Client: The target is a bacterial HicB-like antitoxin of toxin-antitoxin system domain-containing protein.

Target sequence: MAKKSMRYTATDGKMVLVLEVAEEGGFTVTAPFIPGLDTEAETLEEAFAMAKDCAAALKSARAQMARRRKRISRSDTR

Starting nanobody, numbered sequentially along the chain: QVQLVESGGGLVQPGRSLRLSCAASGYTFSRRGLAWYRQAPGKQRELVASITYNGMTLYADSVKGRFTISRDNGKNTVYLQMNSLKPEDTAVYYCNVHGLPYWGQGTQVTVSS

Predicted starting complex, target first:
Amino acid sequence: MAKKSMRYTATDGKMVLVLEVAEEGGFTVTAPFIPGLDTEAETLEEAFAMAKDCAAALKSARAQMARRRKRISRSDTR
Amino acid sequence: QVQLVESGGGLVQPGRSLRLSCAASGYTFSRRGLAWYRQAPGKQRELVASITYNGMTLYADSVKGRFTISRDNGKNTVYLQMNSLKPEDTAVYYCNVHGLPYWGQGTQVTVSS
Repeated sequence: MAKKSMRYTATDGKMVLVLEVAEEGGFTVTAPFIPGLDTEAETLEEAFAMAKDCAAALKSARAQMARRRKRISRSDTR
Repeated sequence: QVQLVESGGGLVQPGRSLRLSCAASGYTFSRRGLAWYRQAPGKQRELVASITYNGMTLYADSVKGRFTISRDNGKNTVYLQMNSLKPEDTAVYYCNVHGLPYWGQGTQVTVSS
């Protein structure tokens, strides 16, 4: 059986994060409802600050990709 | 000086509930969070749940959905509601203000048939 780090679930009322204790201290941070969010933090407050920045960047990148796919799709239907 | 007094522990059967209280004195509430830790015999003290000044919460996955941390700023008290208790929850429970090394005597929780 693989050894398991302590794992925590946190919320600020809007976002849900999973924090796992890292070997060197601090936490690795992921979000079960935001695919691709992966960051690190030393505190719970920092975890949410870093996660919000990451989530905004991911959302922007995905919106740009969606707009590019729409243009390509309209071009194909000609 | 900061003093933290835990209470509300006891011996209960599996599946039952307990509510722990932590009364703080000598501490001016600030932007620091409060947390519950537990320590079973022969094990390291582990974080169970925490709550920040602005209401962010964190729970160990082993207690998520069963335990609820809350605070009452008017009474300078933090609570841990423990539902659906299991034998593996048996430990001495401590509360702590984040960043302070104060550990009181704690309150014993024993979950056994």

Consultant: Every structure and binding outcome here is a computational prediction, and none comes from an assay.

Client: The binder's T52, in CDR2, rests against the target's helical residues L44 and E45. Is T52Q a gain-of-affinity mutation?

Consultant: No, predicted affinity drops, so the starting design remains the reference, the best so far. The mutant has no reliable docking position. Glutamine is longer than threonine and may not fit so close to the helix.

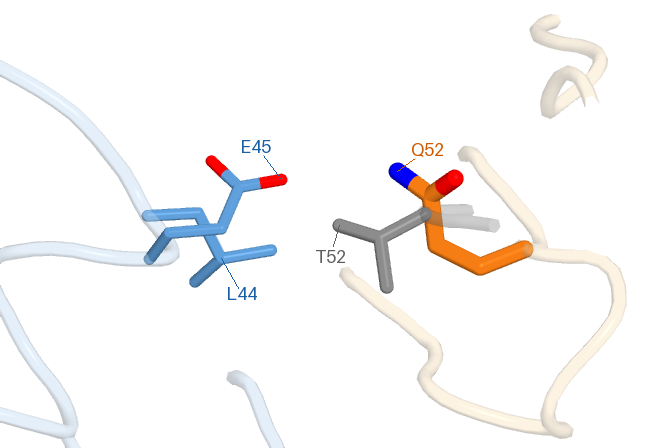
T52Q beside target L44 and E45, with the old side chain gray, the new one orange and target residues blue. Here and below, any dashes link polar atoms that lie close in one sampled model; the text counts only contacts that most of the models share.

Client: L58, also in CDR2, touches the target's strand residues Y8 and A10, plus L44. Does binding survive L58Q intact?

Consultant: No, predicted binding weakens sharply, and the binder's placement becomes uncertain. Leucine bridges strand and helix through a largely hydrophobic patch, where a polar amide would probably lose water without finding new partners.

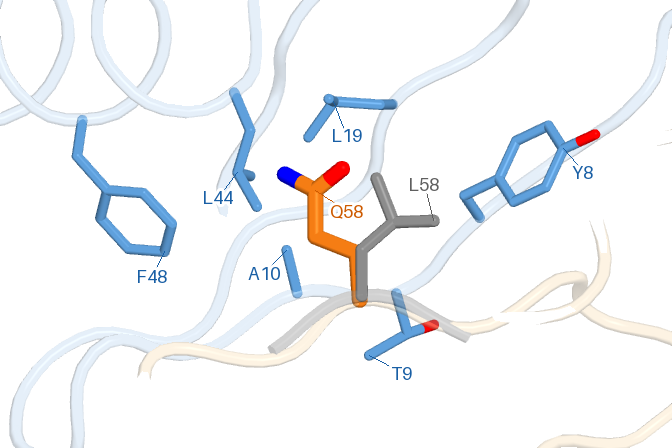
L58Q overlaid on the reference pose, near target Y8, A10 and L44.

Client: M56 in CDR2 contacts the target's loop residue D12 and helical F48. Does M56L retain, exceed or fall short of the reference's binding?

Consultant: It is predicted to fall short, with no dependable arrangement of the complex. Both side chains are hydrophobic, but leucine is branched and may adapt less easily than flexible methionine.

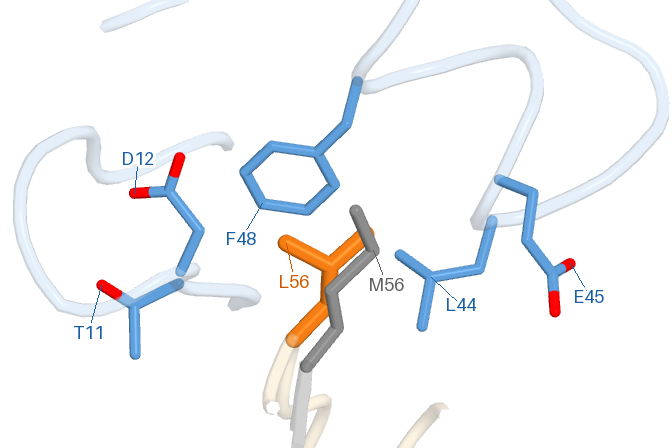
M56L near target D12 and F48.

Client: Is M56A, at that same contact with D12 and F48, favourable or unfavourable?

Consultant: Favourable in the predictions, and this mutant becomes the reference. Alanine still touches both target residues, which suggests that a methyl group is enough and lets the loop sit more comfortably. Elsewhere, the binder's H98 gains a hydrogen bond to target E45, while the binder's E46 loses contact with target M6.

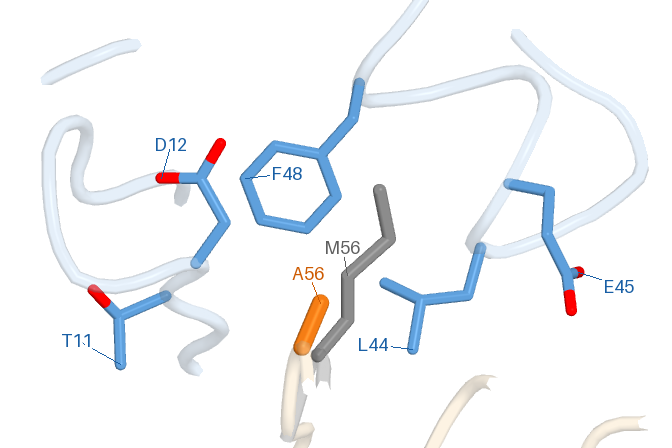
M56A near target D12, L44 and F48.

Client: The binder's T57 in CDR2 forms a backbone-to-backbone hydrogen bond with target T11. Should I prioritize T57E when choosing which binders to make?

Consultant: No, deprioritize it, as predicted binding falls and the docking is unresolved. Glutamate could make the same backbone bond, so that contact doesn't explain the loss. Threonine's preference for an extended strand shape may matter.

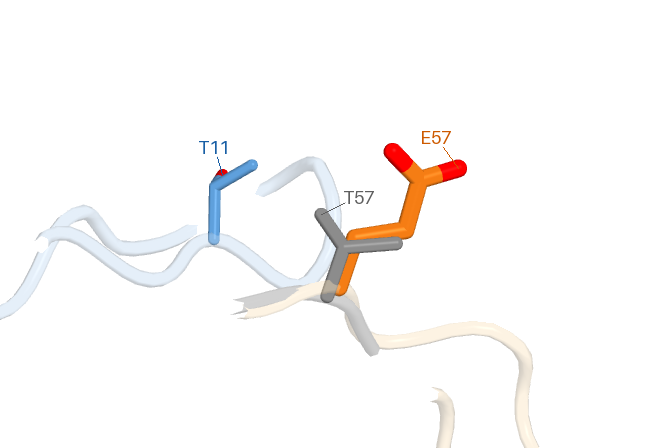
T57E beside target T11.

Client: The reference now has A56 against target D12 and F48. Would A56V be a gain in affinity?

Consultant: No, a large loss is predicted, with no trustworthy binding position. Valine adds two methyl groups right next to the backbone, where there is probably little room.

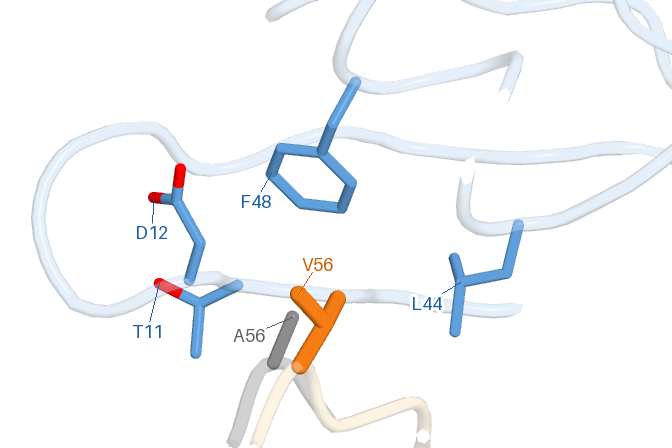
A56V near target D12 and F48.

Client: Back to the binder's L58 and its contacts with Y8, A10 and L44. Does binding hold up with L58V?

Consultant: No, it is expected to weaken greatly, and no clear complex emerges. Valine is still hydrophobic, so that property alone seems insufficient. It may be too short to reach across the patch.

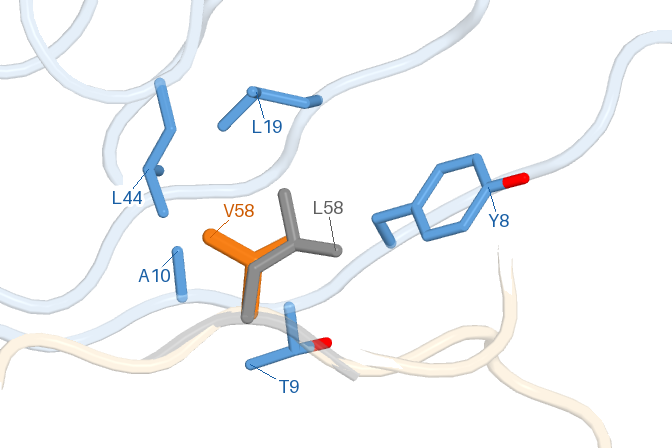
L58V overlaid on the reference pose, near target Y8, A10 and L44.

Client: S50 in CDR2 only grazes target L44. How does S50Y compare with the reference?

Consultant: It falls far short in predicted binding, and its orientation on the target is unclear. Serine's light contact may leave a gap, but probably not one that holds an aromatic ring.

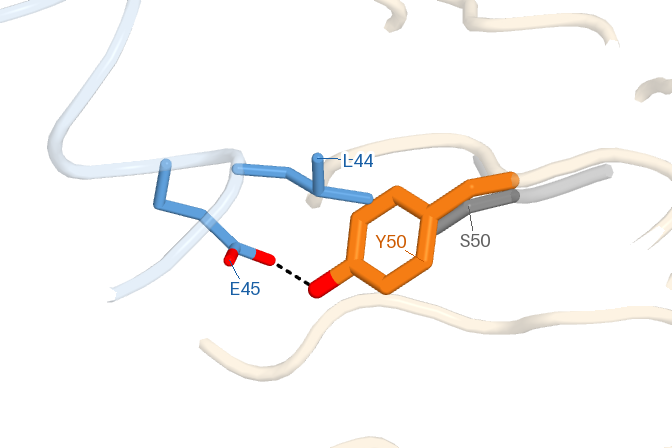
S50Y near target L44 and E45.

Client: What about T57F, where the binder's backbone pairs with target T11? Favourable or unfavourable?

Consultant: Unfavourable, according to the predictions, with no settled pose. Both a charged and an aromatic replacement lose ground, so charge is unlikely to be the whole story. Compact threonine may simply support this pairing better.

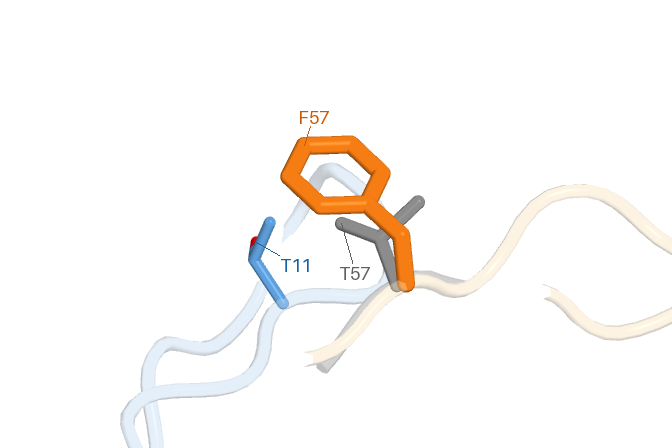
T57F beside target T11.

Client: Should I prioritize A56R, replacing the alanine that touches target D12 and F48?

Consultant: No, predicted binding falls steeply. Arginine could in principle form a salt bridge with D12, but there is no credible pose to support one. Its bulky, charged end probably fits poorly beside F48.

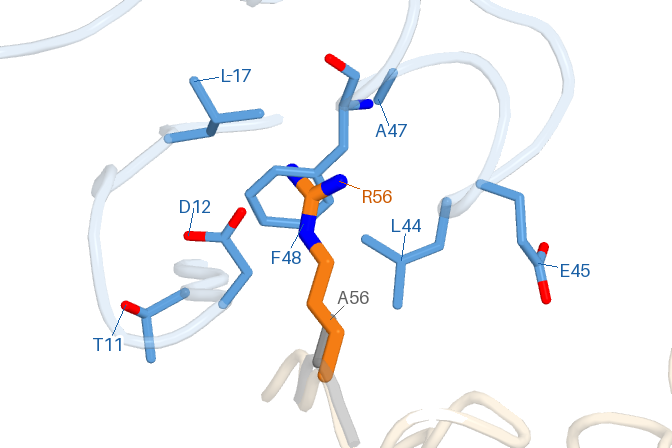
A56R overlaid on the reference pose, near target D12, E45 and F48.

Client: P101 in CDR3 has no consistent contact with the target. Does P101N raise affinity?

Consultant: No, predicted affinity is essentially unchanged, and the reference keeps its proline. Asparagine finds no lasting partner either, so this position seems to lie outside the interface.

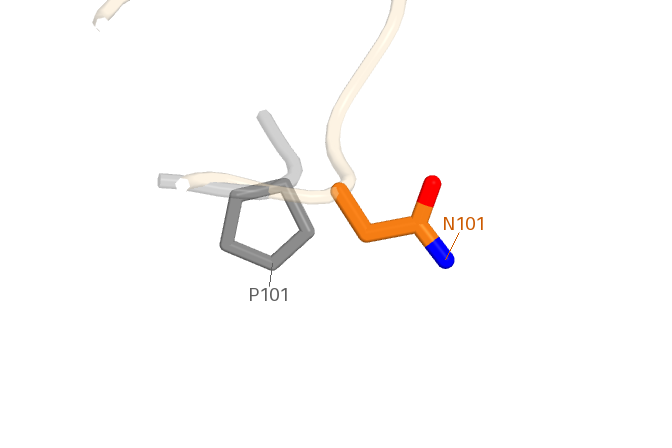
P101N, with no target residue close enough to be drawn.

Client: Returning to A56 beside target D12 and F48, does binding survive A56T?

Consultant: No, modelled binding is much weaker, and the mutant cannot be placed with confidence. Threonine branches next to the backbone as valine does, and its hydroxyl offers no rescue. Shape is the likely problem, since alanine and unbranched methionine are the only residues here that give a defined pose.

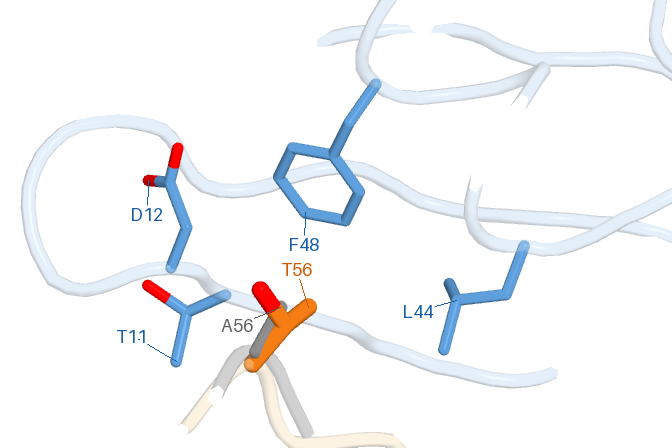
A56T near target D12 and F48.

Client: The binder's T52 lies against L44 and E45. Does T52N match the reference, beat it or fall short?

Consultant: It falls short in the predictions, leaving the docking in doubt. Asparagine is shorter than glutamine and also loses, so length alone is an unlikely explanation. Both amides lack threonine's methyl group, which may suit L44.

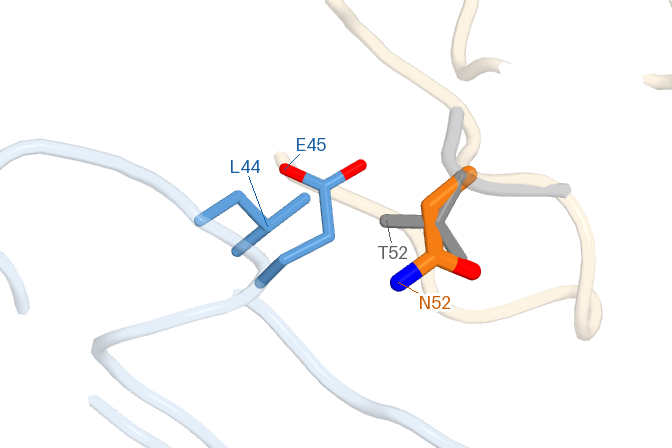
T52N beside target L44 and E45.

Client: Is L58Y, at the contact with target Y8, A10 and L44, favourable or unfavourable?

Consultant: Strongly unfavourable for predicted binding, with no convincing fit. Tyrosine offers more surface than leucine, but its rigid ring is probably too large for the space between strand and helix.

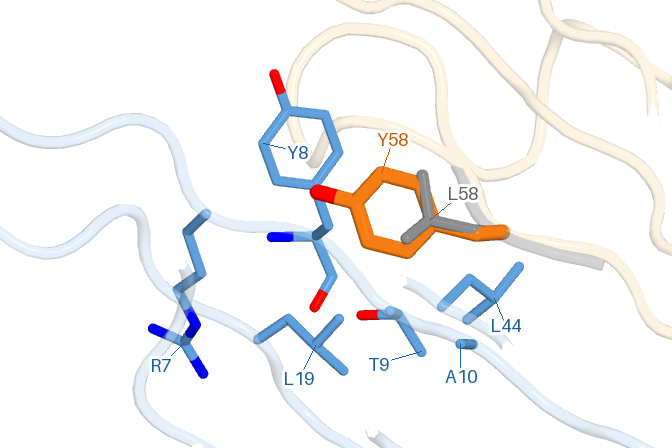
L58Y overlaid on the reference pose, near target Y8, A10 and L44.

Client: G33 in the binder's CDR1 just brushes target E45. Is G33M worth prioritizing?

Consultant: No, expected binding drops a long way, and the pose is uncertain. Having no side chain may let this position approach the helix, or glycine may permit a backbone shape that the loop needs. One mutant cannot separate those explanations.

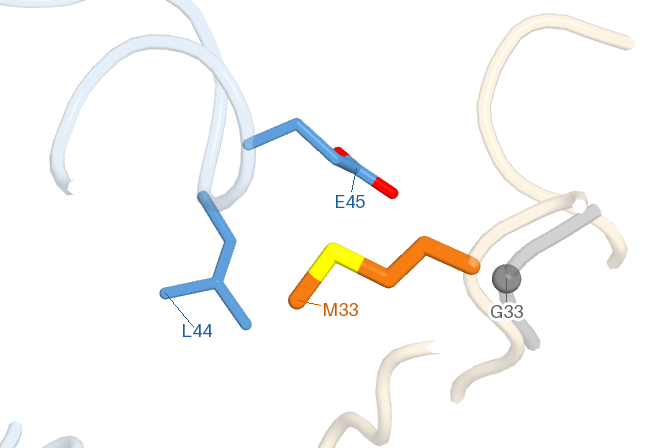
G33M near target L44 and E45.

Client: L58G removes the side chain that meets target Y8, A10 and L44. Is that a gain-of-affinity mutation?

Consultant: No, computed affinity is far lower, and no definite binding mode appears. Glycine presumably leaves the patch unfilled. With glutamine, valine and tyrosine also faring badly, the site seems to need leucine's size and shape as well as its hydrophobicity.

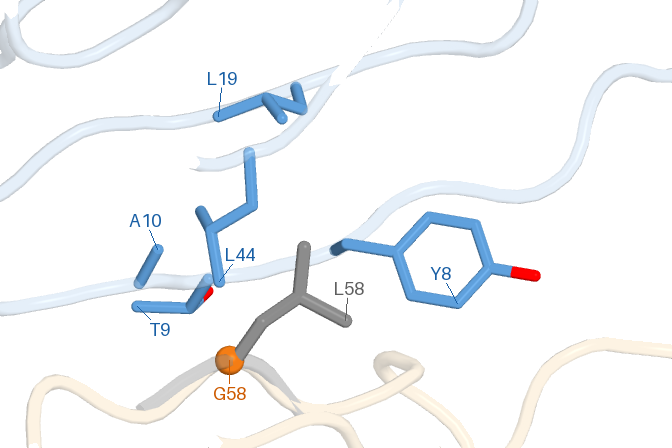
L58G overlaid on the reference pose, near target Y8, A10 and L44.

Client: The binder's S50 makes only marginal contact with target L44. Does binding survive S50N intact?

Consultant: Yes, and it is predicted to improve, so the reference now carries M56A and S50N. Asparagine sits properly against L44, probably filling a small gap that tyrosine would overfill. The hydrogen bond from binder H98 to target E45 disappears, so it seems dispensable.

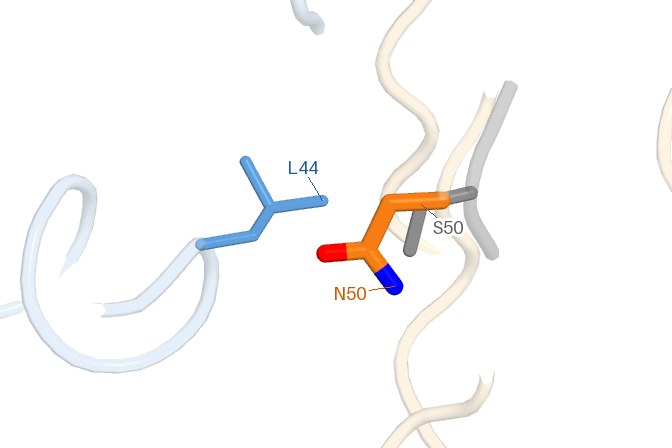
S50N beside target L44.

Client: In this reference, H98 in CDR3 leans on the target's loop residue T43. Does H98R retain, exceed or fall short of its binding?

Consultant: It falls well short in the predictions. Arginine makes a hydrogen bond to the backbone of target E42, but the T43 contact is gone. A flexible side chain reaching for one bond may be a poor trade for a compact ring resting on the surface.

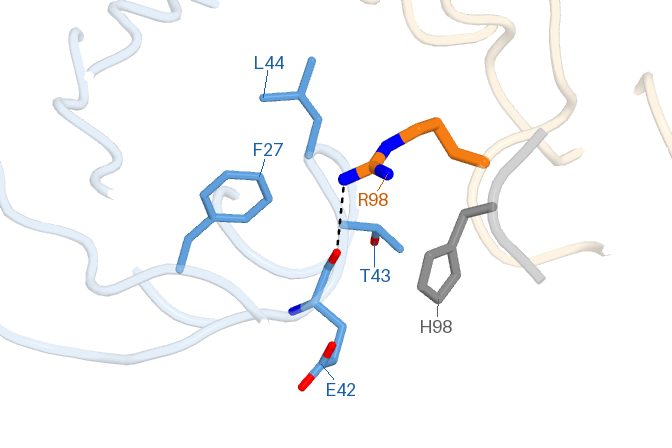
H98R near target E42 and T43.

Client: Y59 in CDR2 forms a backbone-to-backbone hydrogen bond with target T9. Is Y59I favourable or unfavourable?

Consultant: Favourable for predicted binding, and it becomes the reference. The bond to T9 stays, and the binder's framework residue D61 gains a contact with target Y8. Isoleucine adds no target contact of its own, so the benefit may be indirect. Side chains that branch next to the backbone favour strands, and this one could steady the pairing.

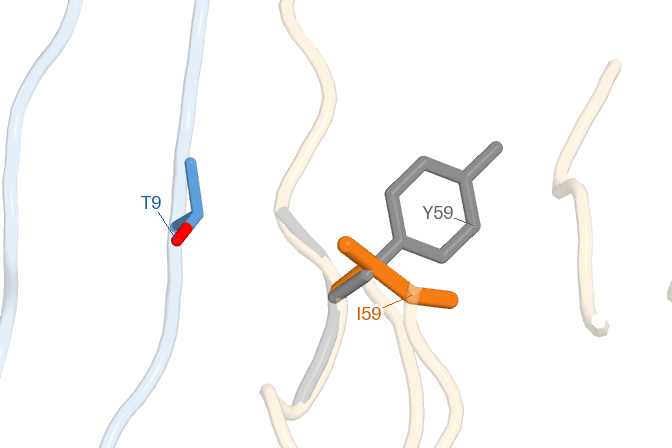
Y59I beside target T9.

Client: Which design is best overall?

Consultant: The one combining S50N, M56A and Y59I. It is predicted to bind far better than the starting nanobody, although its modelled interface is only moderately confident.

Final sequence: QVQLVESGGGLVQPGRSLRLSCAASGYTFSRRGLAWYRQAPGKQRELVANITYNGATLIADSVKGRFTISRDNGKNTVYLQMNSLKPEDTAVYYCNVHGLPYWGQGTQVTVSS

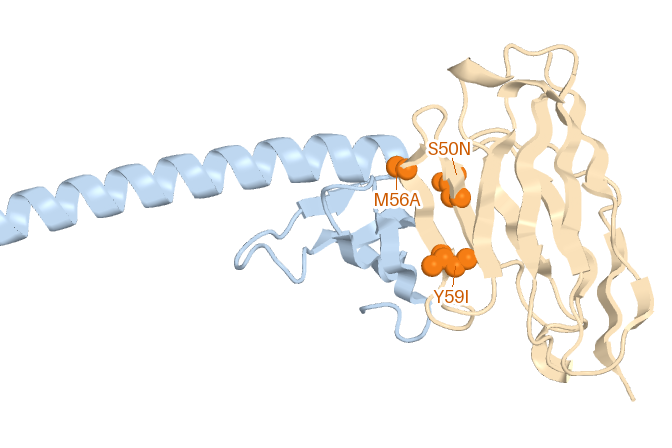
The final complex, with the target pale blue, the binder pale orange and the side chains that differ from the start as orange spheres.

Client: So what does this target want from a binder?

Consultant: The predictions favour a binder that pairs with the target's strand and fits closely against the neighbouring helix. Binder residues T57, I59 and D61 make backbone hydrogen bonds to target T11, T9 and R7, respectively. Threonine at 57 and isoleucine at 59 do best among the residues tried, and both suit a strand.

The framework contributes too. Binder D61 forms a salt bridge with R7, D61 and K64 hydrogen-bond to T9, and L47 and A60 lie against Y8, with L47 also reaching F27. No mutant tests those binder positions.

For the other side chains, the predictions favour leucine at 58 to span Y8, A10 and L44, and alanine at 56 beside D12 and F48. They also prefer asparagine at 50 and threonine at 52 against L44, glycine at 33, and histidine at 98 against T43.

They argue against replacing L58, and against branched or bulky residues at 56, amides at 52, tyrosine at 50, methionine at 33 and arginine at 98. On this surface, a close fit appears to count for more than added bulk or an extra hydrogen bond.